# Designing a nanobody against NXNL2

Target, human nucleoredoxin-like protein 2 (NXNL2): MVDILGERHLVTCKGATVEAEAALQNKVVALYFAAARCAPSRDFTPLLCDFYTALVAEARRPAPFEVVFVSADGSSQEMLDFMRELHGAWLALPFHDPYRHELRKRYNVTAIPKLVIVKQNGEVITNKGRKQIRERGLACFQDWVEAADIFQNFSV

Starting nanobody, numbered sequentially along the chain: QLQLVESGGGLVQPGGSLRLSCEASGFTFSDYAMGWYRQAPGKQRELVAFITTGGSTNYADSVKGRFTISRDNAKNTVYLQMNSLRPEDTAIYYCAAGEYTIEWDSGSYEVTYDYWGKGTPVTVSS

The predicted pose of the binder on its target:
């Protein structure tokens, strides 16, 4: 993830800070653009949480998958409350990191929610992640991990 | 695969009512926003109403107070109750299923529909 997140730090919903490179290396990364006051974001987030939980949090062999929330919220408190209420145990860019805006521009995100699946070098695997999860469920991850050239056993 | 089949269209006099139905084939119906669109001859297709996965509704100004969209996830069906029909409501009515979003800068709803029905014609004529 050096190419798109470099030496940045990510945060958990509990406020812990982690290094992006260490947290994301050798994983399929989903960039999740969303906001607490956005009704469609609130409608989709539980589906993403179920997907993530099945692949990672409750899996016997966790899949090499991570979500990075890129908040469009108006305050740090709104962002954290949203994460605590509806999100899975994934990561986010810090609210005050201006890189949130650079990622929006890089991936041409004009509307939210948006789920962009990327390789380690930041190349887009798909910008239709929401549709694929909705239509194919967990099966769509097999295509993503193959496209990312990641070779790990996981259980689904 | 999601398929959409509309029914309930027909010929009706001004001031009359019709109820359109759209039955979806698909286990994931509840995960889609659903919409009704209409297209009169020579016109662009326009939104009539949509309903979110959470049940929130949105209507075109021209139909507010006259049309009601609803959904029954147990029956995989979306409805459009059309009351006080006018000749201007004459069109082919299409059911659609897809995703809805909010534009980052404006806060306006946008909808991207992945699936469309073949349409059901509605004619309002004296």
């Amino acid at each position: 993830m050096v190419d798109i997140l470099g030496e940045r730090h990510l945060v958990t919903c509990k406020g812990a800070t982690v290094e992006a490179e260490a947290a994301l290396q050798n994983k399929v990364v989903a960039l999740y653009f969303a906001a607490a006051r956005c009704a469609p974001s609130r409608d989709f987030t539980p589906l993403l949480c179920d997907f993530y939980t099945a692949l990672v949090a409750e899996a016997r062999r966790p899949a090499p998958f991570e979500v990075v929330f890129v908040s469009a919220d108006g305050s740090s408190q709104e962002m954290l409350d949203f994460m605590r209420e509806l999100h899975g145990a994934w990561l986010a860019l810090p609210f005050h990191d201006p890189y949130r805006h650079e990622l929006r521009k890089r991936y041409n995100v004009t509307a939210i929610p948006k789920l962009v699946i990327v390789k380690q070098n930041g190349e887009v695997i798909t910008n239709k992640g929401r549709k694929q999860i909705r239509e194919r469920g967990l099966a769509c991850f097999q295509d993503w991990v193959e496209a990312a050239d990641i070779f790990q056993n996981f259980s689904v | 695969q999601l398929q959409l089949v509309e029914s309930g269209g027909g010929l009706v006099q001004p001031g009359g009512s019709l109820r359109l139905s759209c039955e979806a084939s698909g286990f994931t119906f509840s995960d889609y926003a659903m919409g009704w669109y209409r297209q009169a001859p020579g016109k662009q297709r326009e939104l009539v109403a949509f309903i979110t996965t959470g049940g929130s509704t949105n209507y075109a100004d021209s139909v507010k107070g006259r049309f009601t969209i609803s959904r029954d996830n147990a029956k995989n069906t979306v409805y459009l109750q059309m009351n006080s029909l006018r000749p201007e409501d004459t069109a082919i009515y299409y059911c659609a299923a897809g995703e809805y979003t909010i534009e980052w800068d404006s806060g306006s709803y946008e909808v991207t529909y992945d699936y469309w029905g073949k349409g059901t014609p509605v004619t309002v004529s004296s």

Every structure and binding effect here is computed rather than measured.

## CDR2 and the middle of CDR3

Problem: Would the Thr53→Ser + Glu103→Val variant bind better or worse than the starting nanobody?

Solution: Slightly worse, as predicted, so the start remains the parent, the design that receives the next substitutions. Binder Ser53 keeps threonine's hydrogen bond to target Asp43, and Val103, like glutamate, only grazes target Thr110 and Ala111. These contacts do not explain the dip.

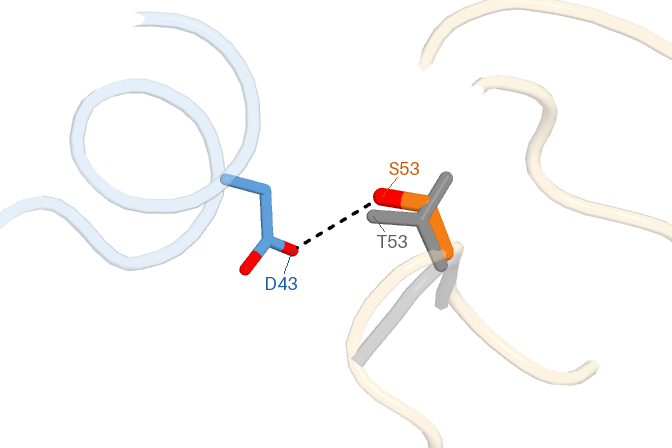
Thr53→Ser beside target Asp43, with the old side chain gray, the new one orange and the target blue. Here and below, any dashes link polar atoms that lie close in one sampled model; the text goes by what most predictions agree on, which may be fewer bonds.

Problem: Evaluate Thr53→Ser + Trp104→Leu: better binder, worse binder, or equivalent?

Solution: A better predicted binder, and the new parent. Binder Leu104 gives up tryptophan's contacts with target Ala72, Arg104 and Val109, but rests against Thr110 and Ile112 and keeps the backbone hydrogen bond to Thr110. Binder Ser53 loses the bond to target Asp43, while binder Thr28 and Tyr100 gain hydrogen bonds to target Arg134 and Arg130, respectively. Neither substitution can take sole credit.

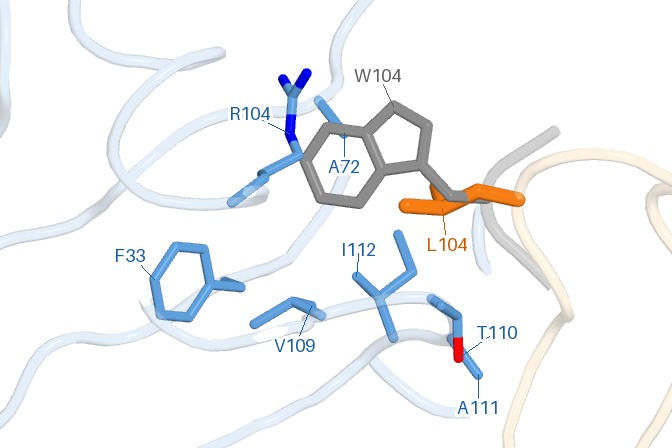
Trp104→Leu among target Ala72, Arg104, Val109, Thr110 and Ile112.

Problem: How does binding shift, if at all, with Asp31→Glu + Leu104→Trp?

Solution: Predicted binding shifts slightly downward, and the parent stays. In CDR1, either acid lies against target Leu47 and Arg134. Tryptophan recovers its broad contacts, and binder Asp105 forms a salt bridge with target Arg104. However, binder Glu99 loses a hydrogen bond to the target's Lys131 backbone and its packing against Arg134, which may offset those gains.

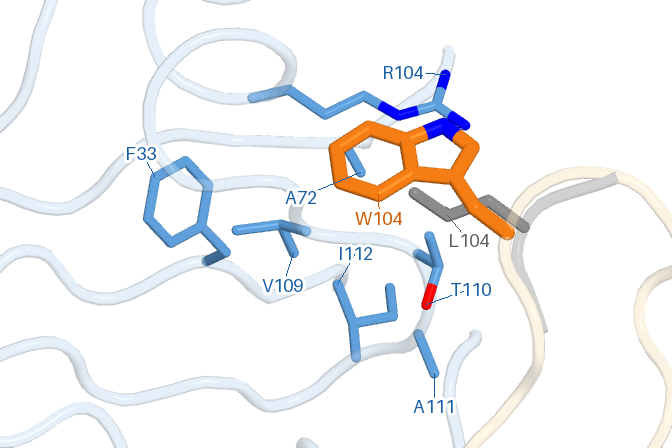
Leu104→Trp with target Phe33, Ala72, Arg104, Val109 and Ile112.

Problem: Indicate whether Thr101→Ser + Leu104→Trp raises, lowers, or preserves binding.

Solution: It raises predicted binding slightly, and both substitutions carry forward. Binder Ser101 trades contact with target Ile112 for a hydrogen bond to Arg130. Tryptophan again reaches target Ala72, Arg104 and Val109, and the binder's Asp105 salt bridge returns, this time without the losses at its Glu99. With companion substitutions differing each time, leucine versus tryptophan remains unsettled.

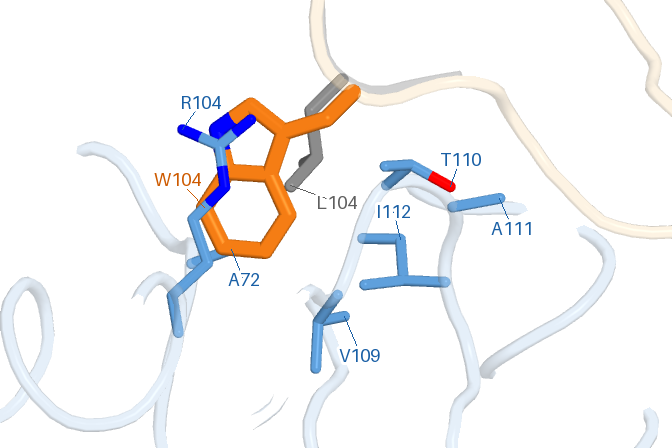
Leu104→Trp near target Ala72, Arg104 and Val109 through Ile112.

Problem: Would Ser101→Thr + Glu103→Gln bind better or worse than the parent?

Solution: Better, by prediction, and this variant becomes the parent. Binder Thr101 regains target Ile112 and drops the bond to Arg130, while Gln103 only brushes target Thr110 and Ala111. Farther away, binder Asp31 gains contact with target Phe44 and salt bridges to Arg130 and Arg134, though binder Tyr100 releases target Asp43. The benefit may come from how the loops settle together.

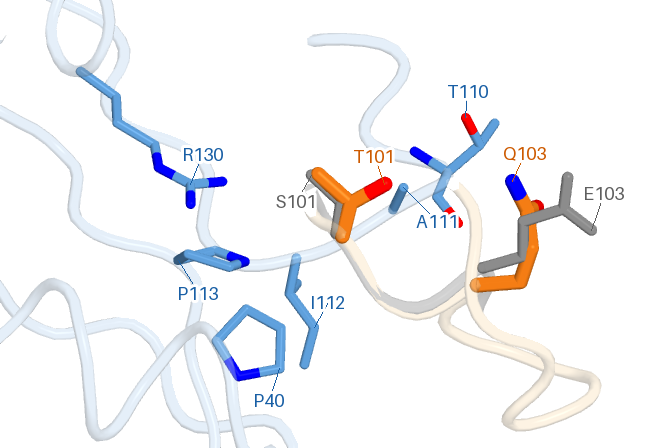
Ser101→Thr + Glu103→Gln with target Thr110, Ala111, Ile112 and Arg130.

Problem: Evaluate Gln103→Glu + Trp104→Tyr: better, worse, or equivalent?

Solution: A far worse predicted binder, so the parent stands. Binder Tyr104 keeps the backbone bond to target Thr110 but lacks tryptophan's contacts with hydrophobic Phe33, Val109 and Ile112. Binder Glu103 hardly meets the target, yet the recent gains at binder Asp31 vanish. Either loss could matter, and renewed hydrogen bonds to target Asp43 evidently do not compensate.

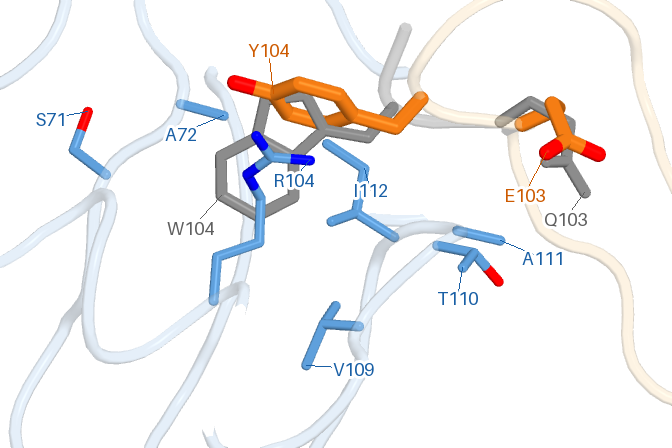
Gln103→Glu + Trp104→Tyr with target Ala72, Arg104 and Val109 through Ile112.

## CDR3 and the surrounding rim

Problem: How does binding shift, if at all, with Phe27→Tyr + Ser56→Arg + Ile102→Met?

Solution: Modelled binding stays about level, and the parent is kept. From previously unengaged binder positions, Tyr27 reaches target Glu135 and Arg136, and Arg56 skims target Ala39. Binder Met102 exchanges packing against target Pro40 for Ile112, retaining the Cys38 contact and the backbone bond to Ile112. A wider footprint need not bring an advantage.

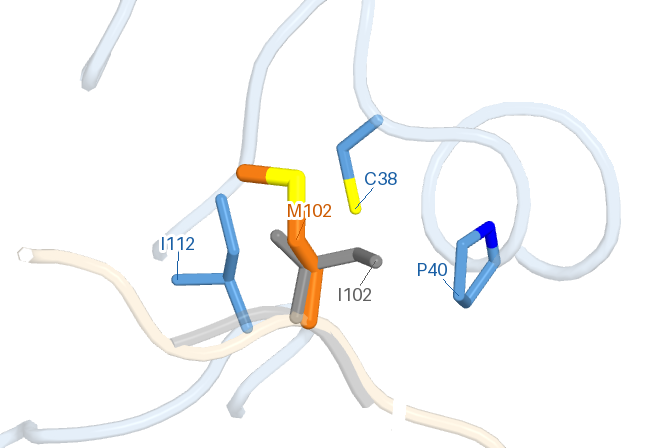
Ile102→Met beside target Cys38, Pro40 and Ile112.

Problem: Does Gln103→Glu + Ser108→Lys raise, lower, or preserve binding?

Solution: It lowers predicted binding sharply, and neither substitution is kept. Binder position 108 makes no lasting contact before or after, and position 103 stays marginal. Again, binder Asp31 loses target Phe44 and its salt bridges as binder Tyr100 returns to target Asp43. Both steep declines share Glu103, suggesting that it favors a different loop arrangement, although it is not tested alone.

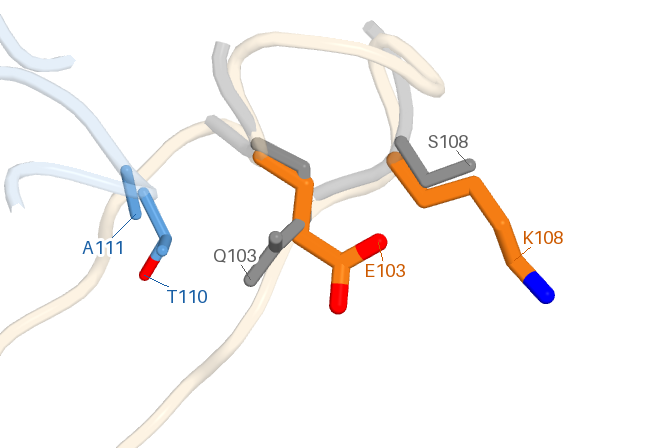
Gln103→Glu + Ser108→Lys with target Thr110 and Ala111.

Problem: Would Ser30→Arg + Ser53→Tyr + Ile102→Met bind better or worse than the parent?

Solution: It is expected to bind better, and becomes the parent. Both serines scarcely reach the target. The longer binder Arg30 lies against target Leu47 and pairs with negatively charged Asp50, while binder Tyr53 leans on target Asp43. Methionine again trades target Pro40 for Ile112, and binder Tyr109 now covers target Ala39 and Pro40. The added reach plausibly helps, but the individual contributions cannot be separated.

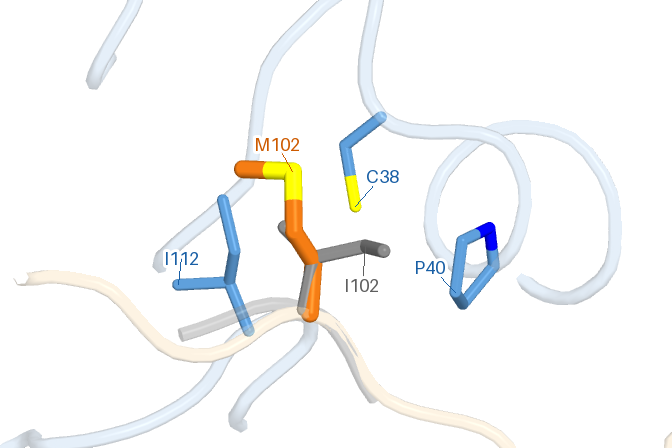
Ile102→Met among target Cys38, Pro40 and Ile112.

## The edges of CDR1 and CDR2

Problem: Evaluate Phe27→Tyr + Ser56→Arg: better, worse, or equivalent?

Solution: About equivalent in predicted binding, leaving the parent unchanged. Unlike their predecessors, binder Tyr27 contacts target Glu135 through Gly137, and binder Arg56 meets target Ala39. Meanwhile, binder Tyr32 loses its hydrogen bond to target Glu135, and binder Tyr53 leaves target Asp43. Gains and losses may cancel.

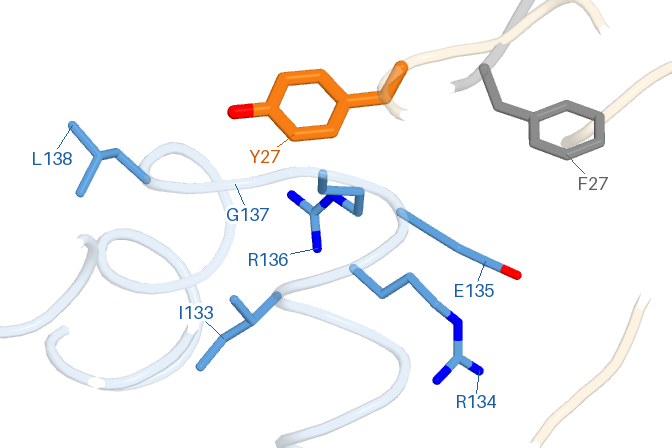
Phe27→Tyr alongside target Ile133 through Leu138.

Problem: How does binding shift, if at all, with Phe27→Tyr alone?

Solution: There is no appreciable predicted shift, so the parent stays. Tyrosine again reaches target Glu135 through Gly137, and binder Tyr32 again loses its bond to target Glu135. This isolated substitution appears to swap one interaction for another.

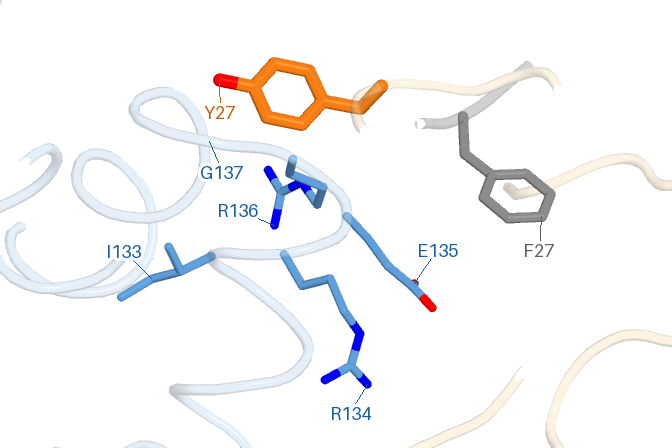
Phe27→Tyr beside target Ile133 through Gly137.

## Peripheral positions in CDR3 and CDR1

Problem: Indicate whether Gln103→Val raises, lowers, or preserves binding.

Solution: It roughly preserves computed binding, and glutamine stays. Both side chains only graze target Thr110 and Ala111, so the amide seems dispensable. Binder Tyr100 loses target Ala39, and binder Asp114 its salt bridge to target Lys131, without evident cost.

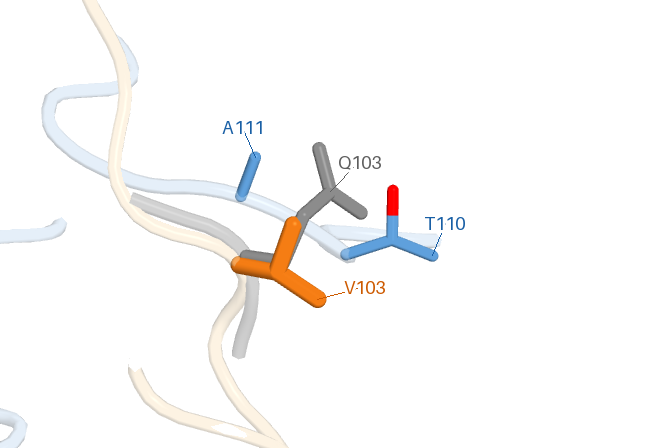
Gln103→Val near target Thr110 and Ala111.

Problem: Would Gln103→Trp bind better or worse than the parent?

Solution: Neither; predicted binding is about the same, and the parent remains. The large ring rests on target Thr110 and Ala111, which glutamine merely brushes. This position seems to tolerate bulk without rewarding it.

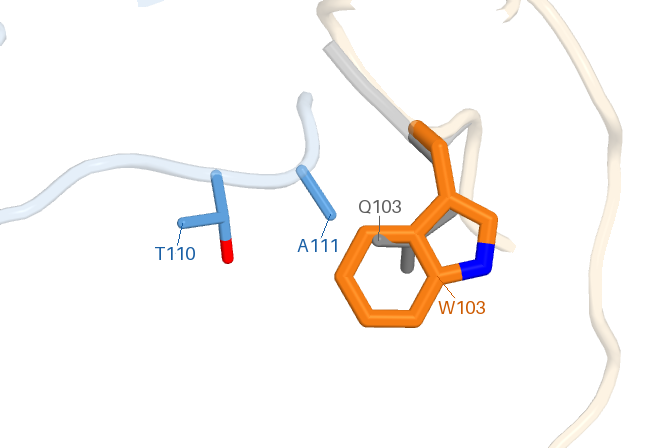
Gln103→Trp near target Thr110 and Ala111.

Problem: Evaluate Phe27→Tyr + Gln103→Val: better, worse, or equivalent?

Solution: A worse predicted binder, so the parent holds. Binder Tyr27 contacts target Glu135 and Arg136 and hydrogen-bonds to the Glu135 backbone, while valine stays peripheral. Binder Tyr53 and Tyr100 lose their packing against target Asp43 and Ala39, respectively. Each substitution is neutral alone, so small disturbances may be adding up.

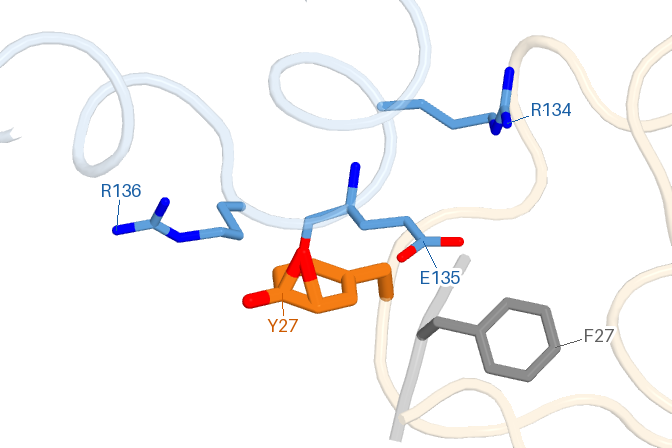
Phe27→Tyr with target Arg134, Glu135 and Arg136.

## The whole interface

The best design carries Ser30→Arg + Thr53→Tyr + Ile102→Met + Glu103→Gln. It is predicted to bind far better than the start, with a confidently modelled interface.

Its sequence: QLQLVESGGGLVQPGGSLRLSCEASGFTFRDYAMGWYRQAPGKQRELVAFITYGGSTNYADSVKGRFTISRDNAKNTVYLQMNSLRPEDTAIYYCAAGEYTMQWDSGSYEVTYDYWGKGTPVTVSS

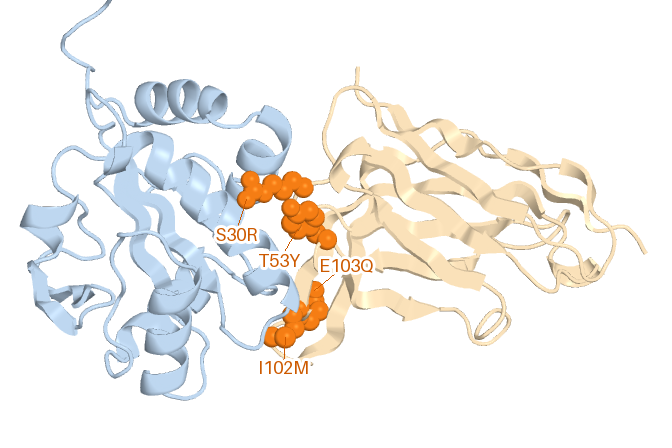
The final complex, with the target pale blue, the binder pale orange and side chains that differ from the start as orange spheres.

The predictions favor a CDR3 whose positions 102 and 104 form backbone bonds with target Ile112 and Thr110. Both suit hydrophobic side chains: methionine or isoleucine at 102, and tryptophan or possibly leucine at 104. Binder Tyr100 and Tyr109 supply aromatic cover for target Ala39 and Pro40.

Around this core, they favor complementary charges: binder Asp31 and Glu99 against target Arg130 and Arg134, binder Asp105 against target Arg104, and binder Arg30 against target Asp50. Binder Tyr53 meets target Asp43, while binder Tyr32 and Tyr115 hydrogen-bond to target Glu135.

At binder position 103, glutamine, valine and tryptophan fare alike in the best design. The predictions argue against glutamate there, though replacing it does not always bring a gain, and less clearly against tyrosine at 104. They also discourage pairing binder Tyr27 with Val103, or adding rim contacts at the expense of existing ones.